Target, single-stranded DNA-binding protein from Rathayibacter: MLLTMMTGWVVGAPEPLDPRTDAGRVVFSCLIEQPDGADAVVYAICGGHAAITTLATVRVGDLVSVSGTARLLSAPGSGDRAWVTVEIEAAETTVLVSRPVAVA

Starting nanobody (VHH), numbered sequentially rather than by an antibody scheme: QVQLVESGGGLVQAGGSLRLSCAASGFISYIYLMAWYRQAPGKEREWVAAILSNSDYTKYADSVKGRFTISRDNAKNTVYLQMNSLKPEDTAVYYCYVLSGEGYWGQGTQVTVSA

The predicted pose of the binder on its target:
């Protein structure tokens, strides 16, 4: 088990994890850019009240902090480190910086 | 049952184009990403391009950047690889990869680029 907290830019908007079943879980994705290495893509899975809050507040372009239980899902194959994929379950999410609001 | 069906491989002259398709079916878990890998004779399988299922975020290996374009059709759970300006060094078996809880591989499609 890996408990972690990551900061990243939201690139995939929150959506139901399984829209056919009303399990109440939500997934979104964010990008952790690294200056010298492969990027990491984080999939955050939220349930319960956190899922409701995430759907309401998290948007593409936000800088967020995501914490929970992490699992590394690195794609196999030849060794460019560009593909580290992380799943964080039971994620708690905090919006650190909101994306600029479009002018009405 | 999970199935990945690749198509679009073949023989093409250098400078030509091919479009690969991979249709995914039987997935019951959320699909995180879809990708293309390739393996040339005597070499290790290498990543070529990837696209997230719920975003326009794409990534390419340096060797194909500007020549290849990955795209998806979410309604069909299908990923595409448009390969332009093909070179003999692009000759390989191309594999579809889908990450959905676990990683799943297609059977591969041969791309051969003649000089």

All structures and outcomes here are computed predictions, plausible but not verified by experiment.

## Candidate 1: G103S

The binder's G103, in CDR3, has no steady contact with the target. Introducing G103S is predicted to improve binding, and it becomes the running best. The serine only grazes target S74 and P76, while binder L52 gains packing on target W83. Such light contact does little to explain the gain.

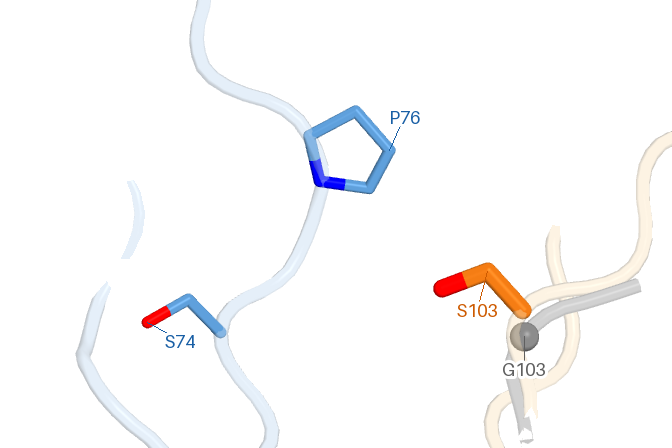
G103S beside target S74 and P76, with the old side chain gray, the new one orange and target residues blue. Only one of the repeated predictions is pictured each time, with dashes for its possible hydrogen bonds; a bond that most other predictions lack is treated as absent in the text.

## Candidate 2: I28E/K59M

In CDR1, I28 hydrogen-bonds through its backbone to target R20. In CDR2, K59 forms a salt bridge with target D39, hydrogen-bonds to the G37 backbone and packs on W83. Against the running best, this variant is predicted to bind more weakly. E28 pairs with R20, but M59 keeps only the W83 packing. Losing the lysine's polar contacts may outweigh the new salt bridge, though neither substitution is tested alone.

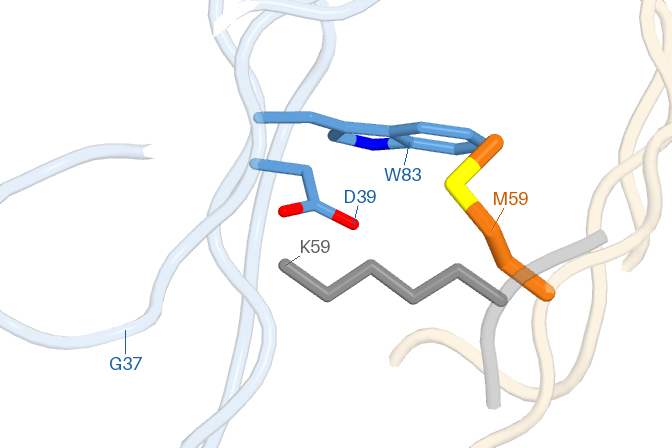
K59M with target G37, D39 and W83.

## Candidate 3: D56G/Y57I

Both sit in CDR2, where D56 has no steady target contact and Y57 packs on target L31 and W83 and hydrogen-bonds to D39. The model calls this a better binder, so both substitutions carry forward. G56 still makes no steady contact, I57 packs on target V11, and binder S53 gains a backbone hydrogen bond to target Y43. A flexible glycine and a smaller hydrophobic side chain may let the loop settle differently, but the credit belongs to the pair.

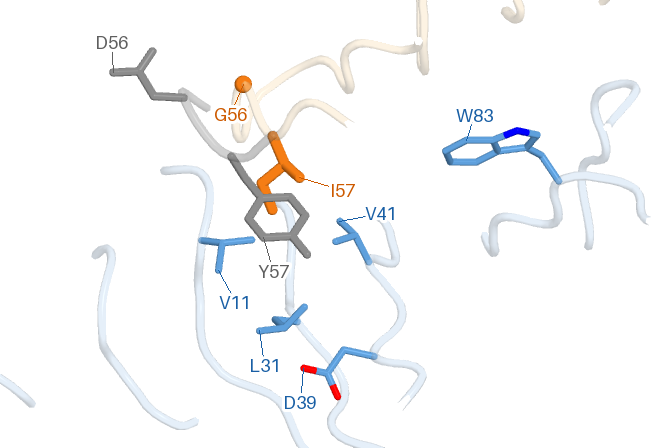
D56G/Y57I with target V11, L31, D39, V41 and W83.

## Candidate 4: L99H

L99, in CDR3, lightly touches target L73, S74, A75 and T85. L99H is predicted to impair binding severely. The histidine packs on L73 and hydrogen-bonds to the S74 backbone, so added contact is no guarantee of improvement. A rigid, polar ring may suit this fairly nonpolar spot less well than leucine does.

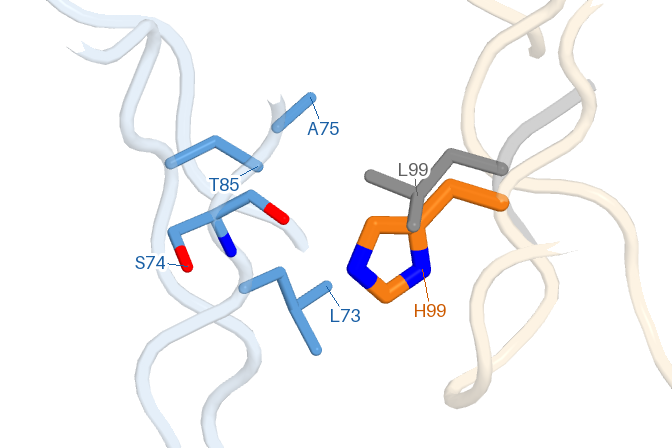
L99H among target L73, S74, A75 and T85.

## Candidate 5: N54T

N54, in CDR2, packs on target G12, E15, F28 and S29. It hydrogen-bonds to the backbones of A13 and S29 and to the side chains of E15 and S29. The variant is expected to bind far more weakly than the running best, and the model cannot place it reliably on the target. Asparagine's amide both donates and accepts hydrogen bonds, and a shorter, branched threonine probably cannot reach the same partners.

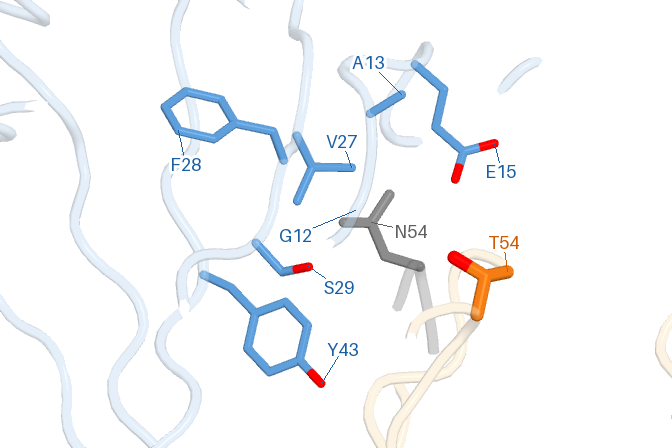
N54T with target G12, A13, E15, F28 and S29.

## Candidate 6: L52I

L52, also in CDR2, packs on target V41. The prediction for L52I is a much worse binder. I52 keeps V41 and adds W83, so the contacts don't explain the drop. Moving the branch closer to the backbone could strain the loop, but that is a guess.

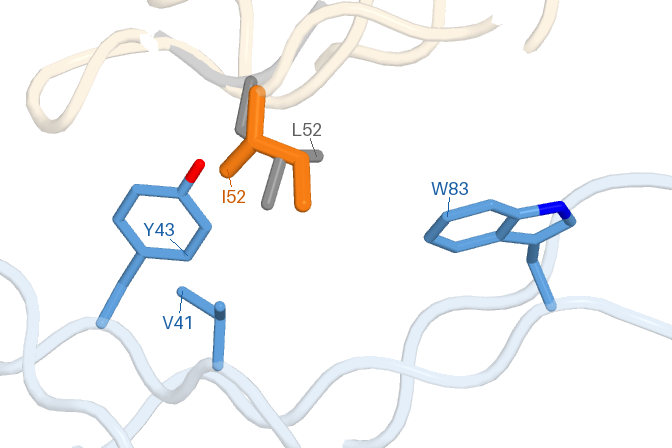
L52I near target V41, Y43 and W83.

## Candidate 7: Y97W

Y97, at the base of CDR3, packs on A75 and P76 in a target loop. Putting tryptophan here is predicted to weaken binding. W97 touches the same residues, while elsewhere binder L33 and L52 gain packing on target W83 and K59 loses it. The larger ring may nudge the interface, though the contacts show no clear cause.

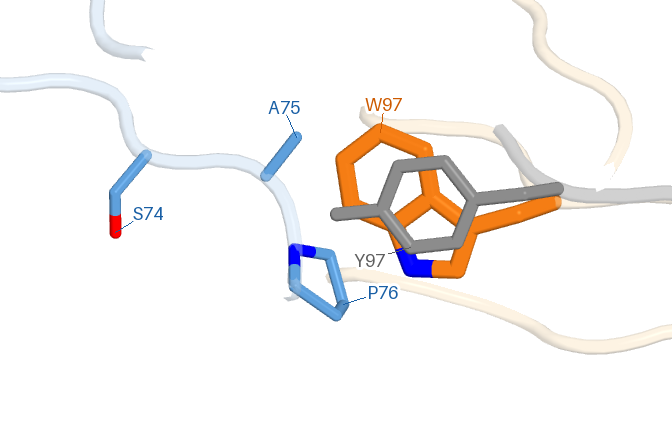
Y97W beside target S74, A75 and P76.

## Candidate 8: N54Y

This substitution replaces the asparagine bonded to target A13, E15 and S29. Compared with the running best, predicted binding is far weaker. Y54 packs on target V11 and V41 instead and makes none of those hydrogen bonds. The bonds from binder Y30 to target E15 and binder S53 to target Y43 also disappear. The ring probably cannot fit where the amide sits.

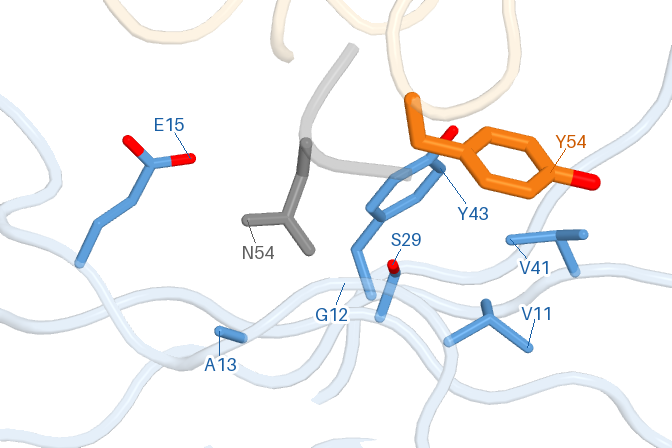
N54Y with target V11, A13, E15, S29 and V41.

## Candidate 9: Y32I/S55L

Y32, in CDR1, packs on target Y43, L73 and E87, hydrogen-bonds to E87, and bonds to Y43 through its backbone. S55, in CDR2, packs on target V11. The pair scores as a much worse binder in the model. The nanobody shifts on the target, with I32 against Y43 and T85 and L55 against V41. Losing the tyrosine's hydrogen bonds is a plausible cause, but the bulkier residue at 55 could also contribute.

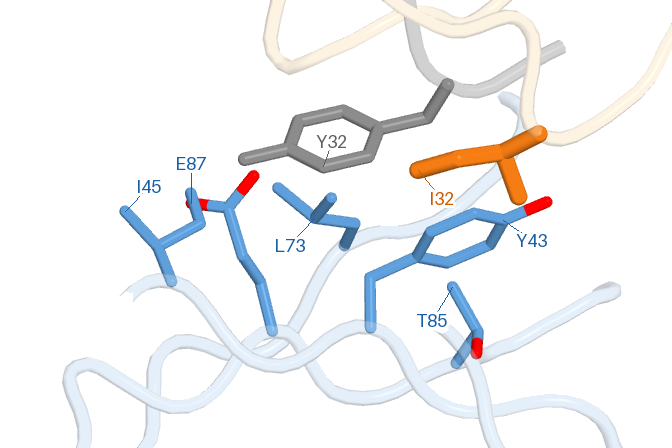
Y32I with target Y43, L73, T85 and E87.

## Candidate 10: Y32M/Y97I

Here the binder's Y32, against target Y43, L73 and E87, is replaced along with Y97, against A75 and P76. Together the substitutions are predicted to impair binding heavily, and no trustworthy bound structure emerges. Giving up flat aromatic contacts at separate sites probably removes too much support, although their shares can't be separated.

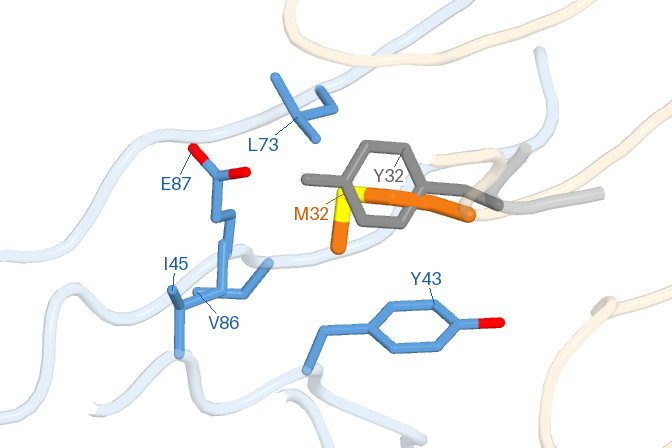
Y32M near target Y43, L73 and E87.

## Candidate 11: L33E

L33, in CDR1, has no steady target contact in the running best. The L33E variant is predicted to bind more tightly and takes over as the running best. E33 forms a salt bridge with target R81. Binder W47 gains packing on target D80 and R81 while losing a backbone bond to S78, and binder L52 regains W83. The likely benefit is that an idle side chain now complements a nearby positive charge.

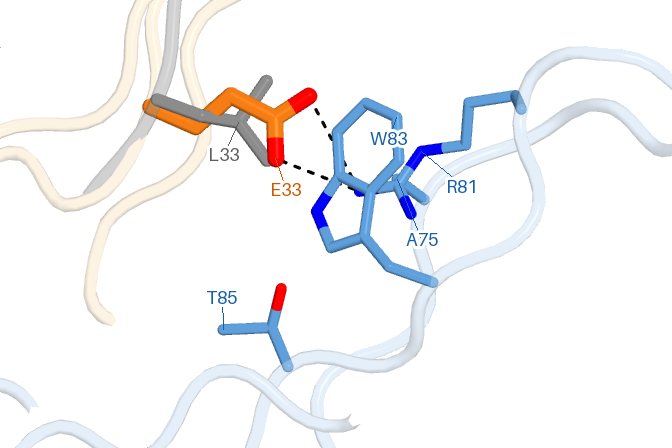
L33E with target A75, R81, W83 and T85.

## Candidate 12: N54T

Threonine is tried again, now alongside E33, with N54 still bonded to target A13, E15 and S29. Once more the model points to a much worse binder. This time there is a structure to inspect, in which T54 only packs on target V11, and binder Y30 and S53 lose their bonds to target E15 and Y43. The salt bridge at 33 apparently cannot compensate for the missing amide.

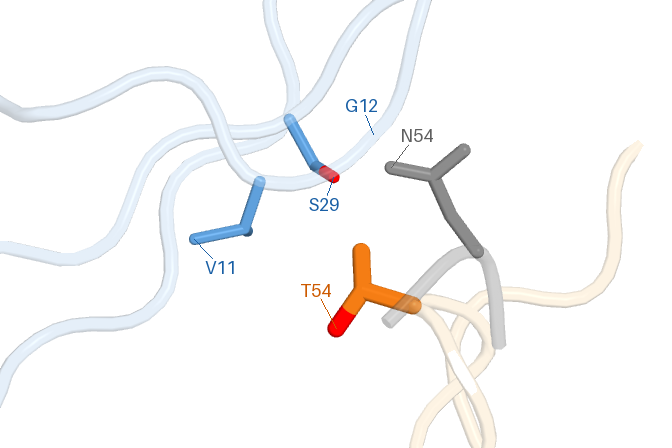
N54T with target V11, G12 and S29, the old binder laid onto the new pose.

## Candidate 13: Y32F

This removes just the hydroxyl from Y32, which hydrogen-bonds to target E87 while the ring packs on Y43, L73 and E87. The substitution is predicted to reduce binding. F32 keeps all the packing and the backbone bond to Y43, losing only the bond to E87. That makes a fairly clean case that the hydroxyl contributes.

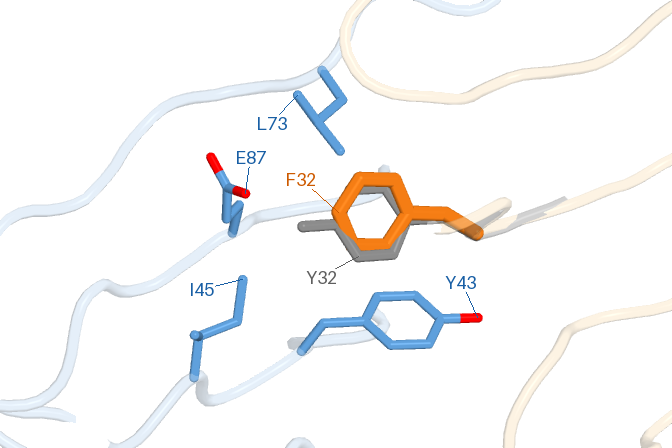
Y32F with target Y43, I45, L73 and E87.

## Candidate 14: E33N/G101V

E33 pairs with target R81, and G101, in CDR3, makes a backbone hydrogen bond to target R71. Relative to the running best, computed binding is far weaker, with no dependable placement on the target. Asparagine lacks the charge for a salt bridge, and valine may disfavor a backbone shape that glycine allows. Either or both could be responsible.

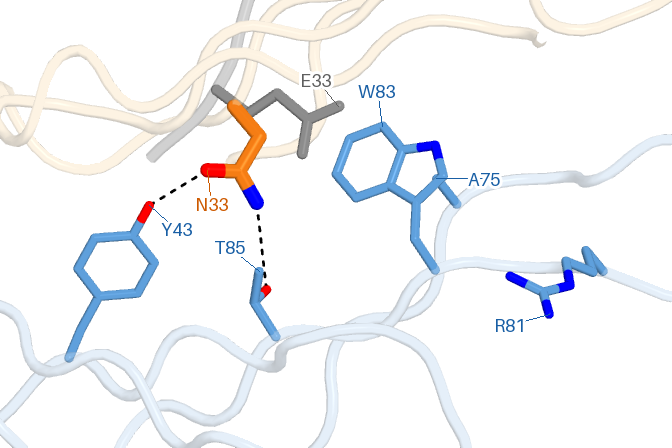
E33N near target R81, W83 and T85.

## Candidate 15: L52K/Y97A

The binder's L52 now packs on target V41 and W83, and Y97 on A75 and P76. The predicted result is a much poorer binder. K52 touches the same residues as leucine, while A97 has no steady contact. A charge beside hydrophobic residues and the loss of a ring against proline are both plausible costs.

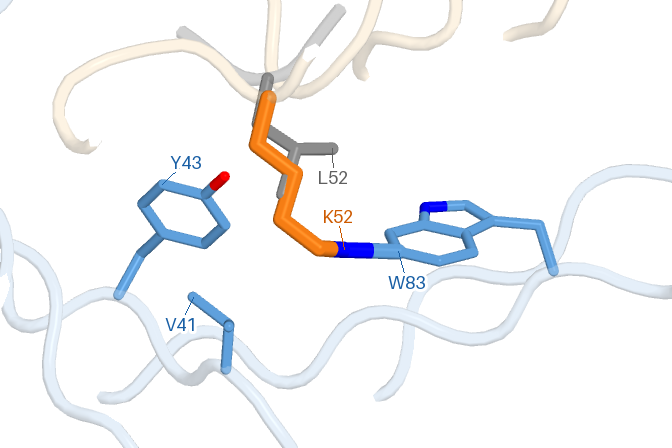
L52K with target V41, Y43 and W83.

## Candidate 16: Y32V/S55Y

Y32 sits against target Y43, L73 and E87, and S55 against V11. These substitutions are expected to impair binding greatly. The nanobody moves, leaving V32 on target Y43 and T85 and Y55 on L31 and V41. Binder Y30 and S53 lose their hydrogen bonds. As with Y32I/S55L, shrinking 32 while enlarging 55 seems to unseat the loops.

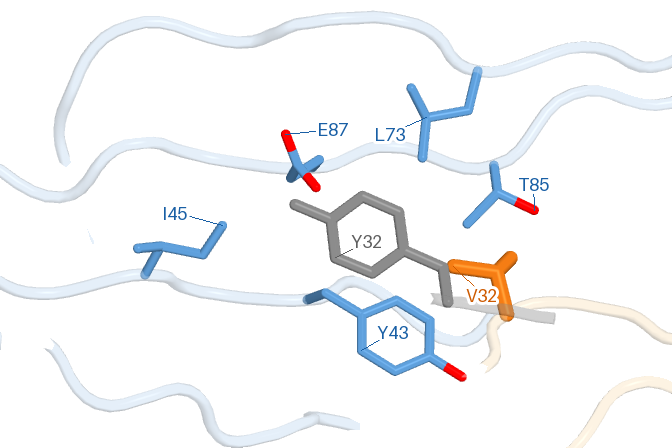
Y32V with target Y43, L73, T85 and E87.

## Candidate 17: N54F

Phenylalanine replaces N54 and its amide bonded to target A13, E15 and S29. Next to the running best, this variant is predicted to bind much more weakly. F54 packs on target G12, S29 and Y43 without hydrogen bonding, and binder Y37 and Y97 lose their contacts with target P76. As with threonine and tyrosine, packing seems a poor exchange for the amide's network.

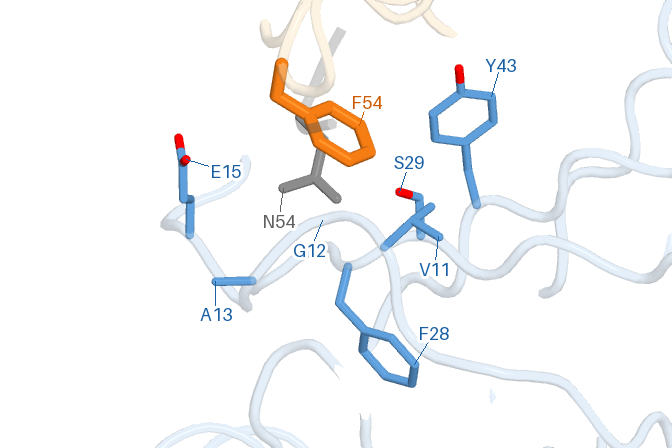
N54F with target G12, A13, E15, S29 and Y43.

## The final design

The overall best is candidate 11, carrying L33E/D56G/Y57I/G103S. It has a confidently modelled interface and is predicted to bind far better than the starting nanobody.

Final sequence: QVQLVESGGGLVQAGGSLRLSCAASGFISYIYEMAWYRQAPGKEREWVAAILSNSGITKYADSVKGRFTISRDNAKNTVYLQMNSLKPEDTAVYYCYVLSGESYWGQGTQVTVSA

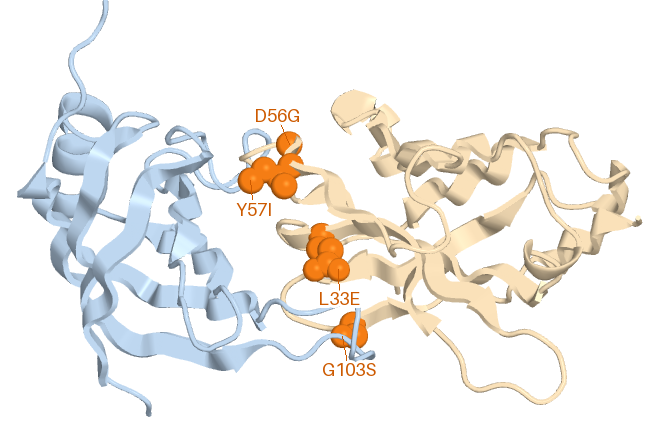
The final complex, with the target pale blue, the binder pale orange and side chains that differ from the start as orange spheres.

## What this target wants

The predictions favor a binder with precise polar contacts. Asparagine at 54 serves target A13, E15 and S29, and every replacement tried is far worse. Tyrosine at 32 offers a ring for target Y43 and L73 and a hydroxyl for E87. Glutamate at 33 complements target R81.

Around these, the model prefers leucine at 52 against target V41 and W83, leucine at 99 against L73 and T85, and tyrosine at 97 against A75 and P76. Binder Y30, Y37, W47 and W105 also make contacts but are never varied. Serine at 103 and the G56/I57 pair are favored, for less clear reasons. Keeping S55, K59 and G101 is prudent, though each is changed only alongside another substitution.

The predictions argue against trading the hydrogen bonds at 32 or 54 for packing, putting histidine at 99 or tryptophan at 97, and assuming that a conservative swap such as L52I is harmless.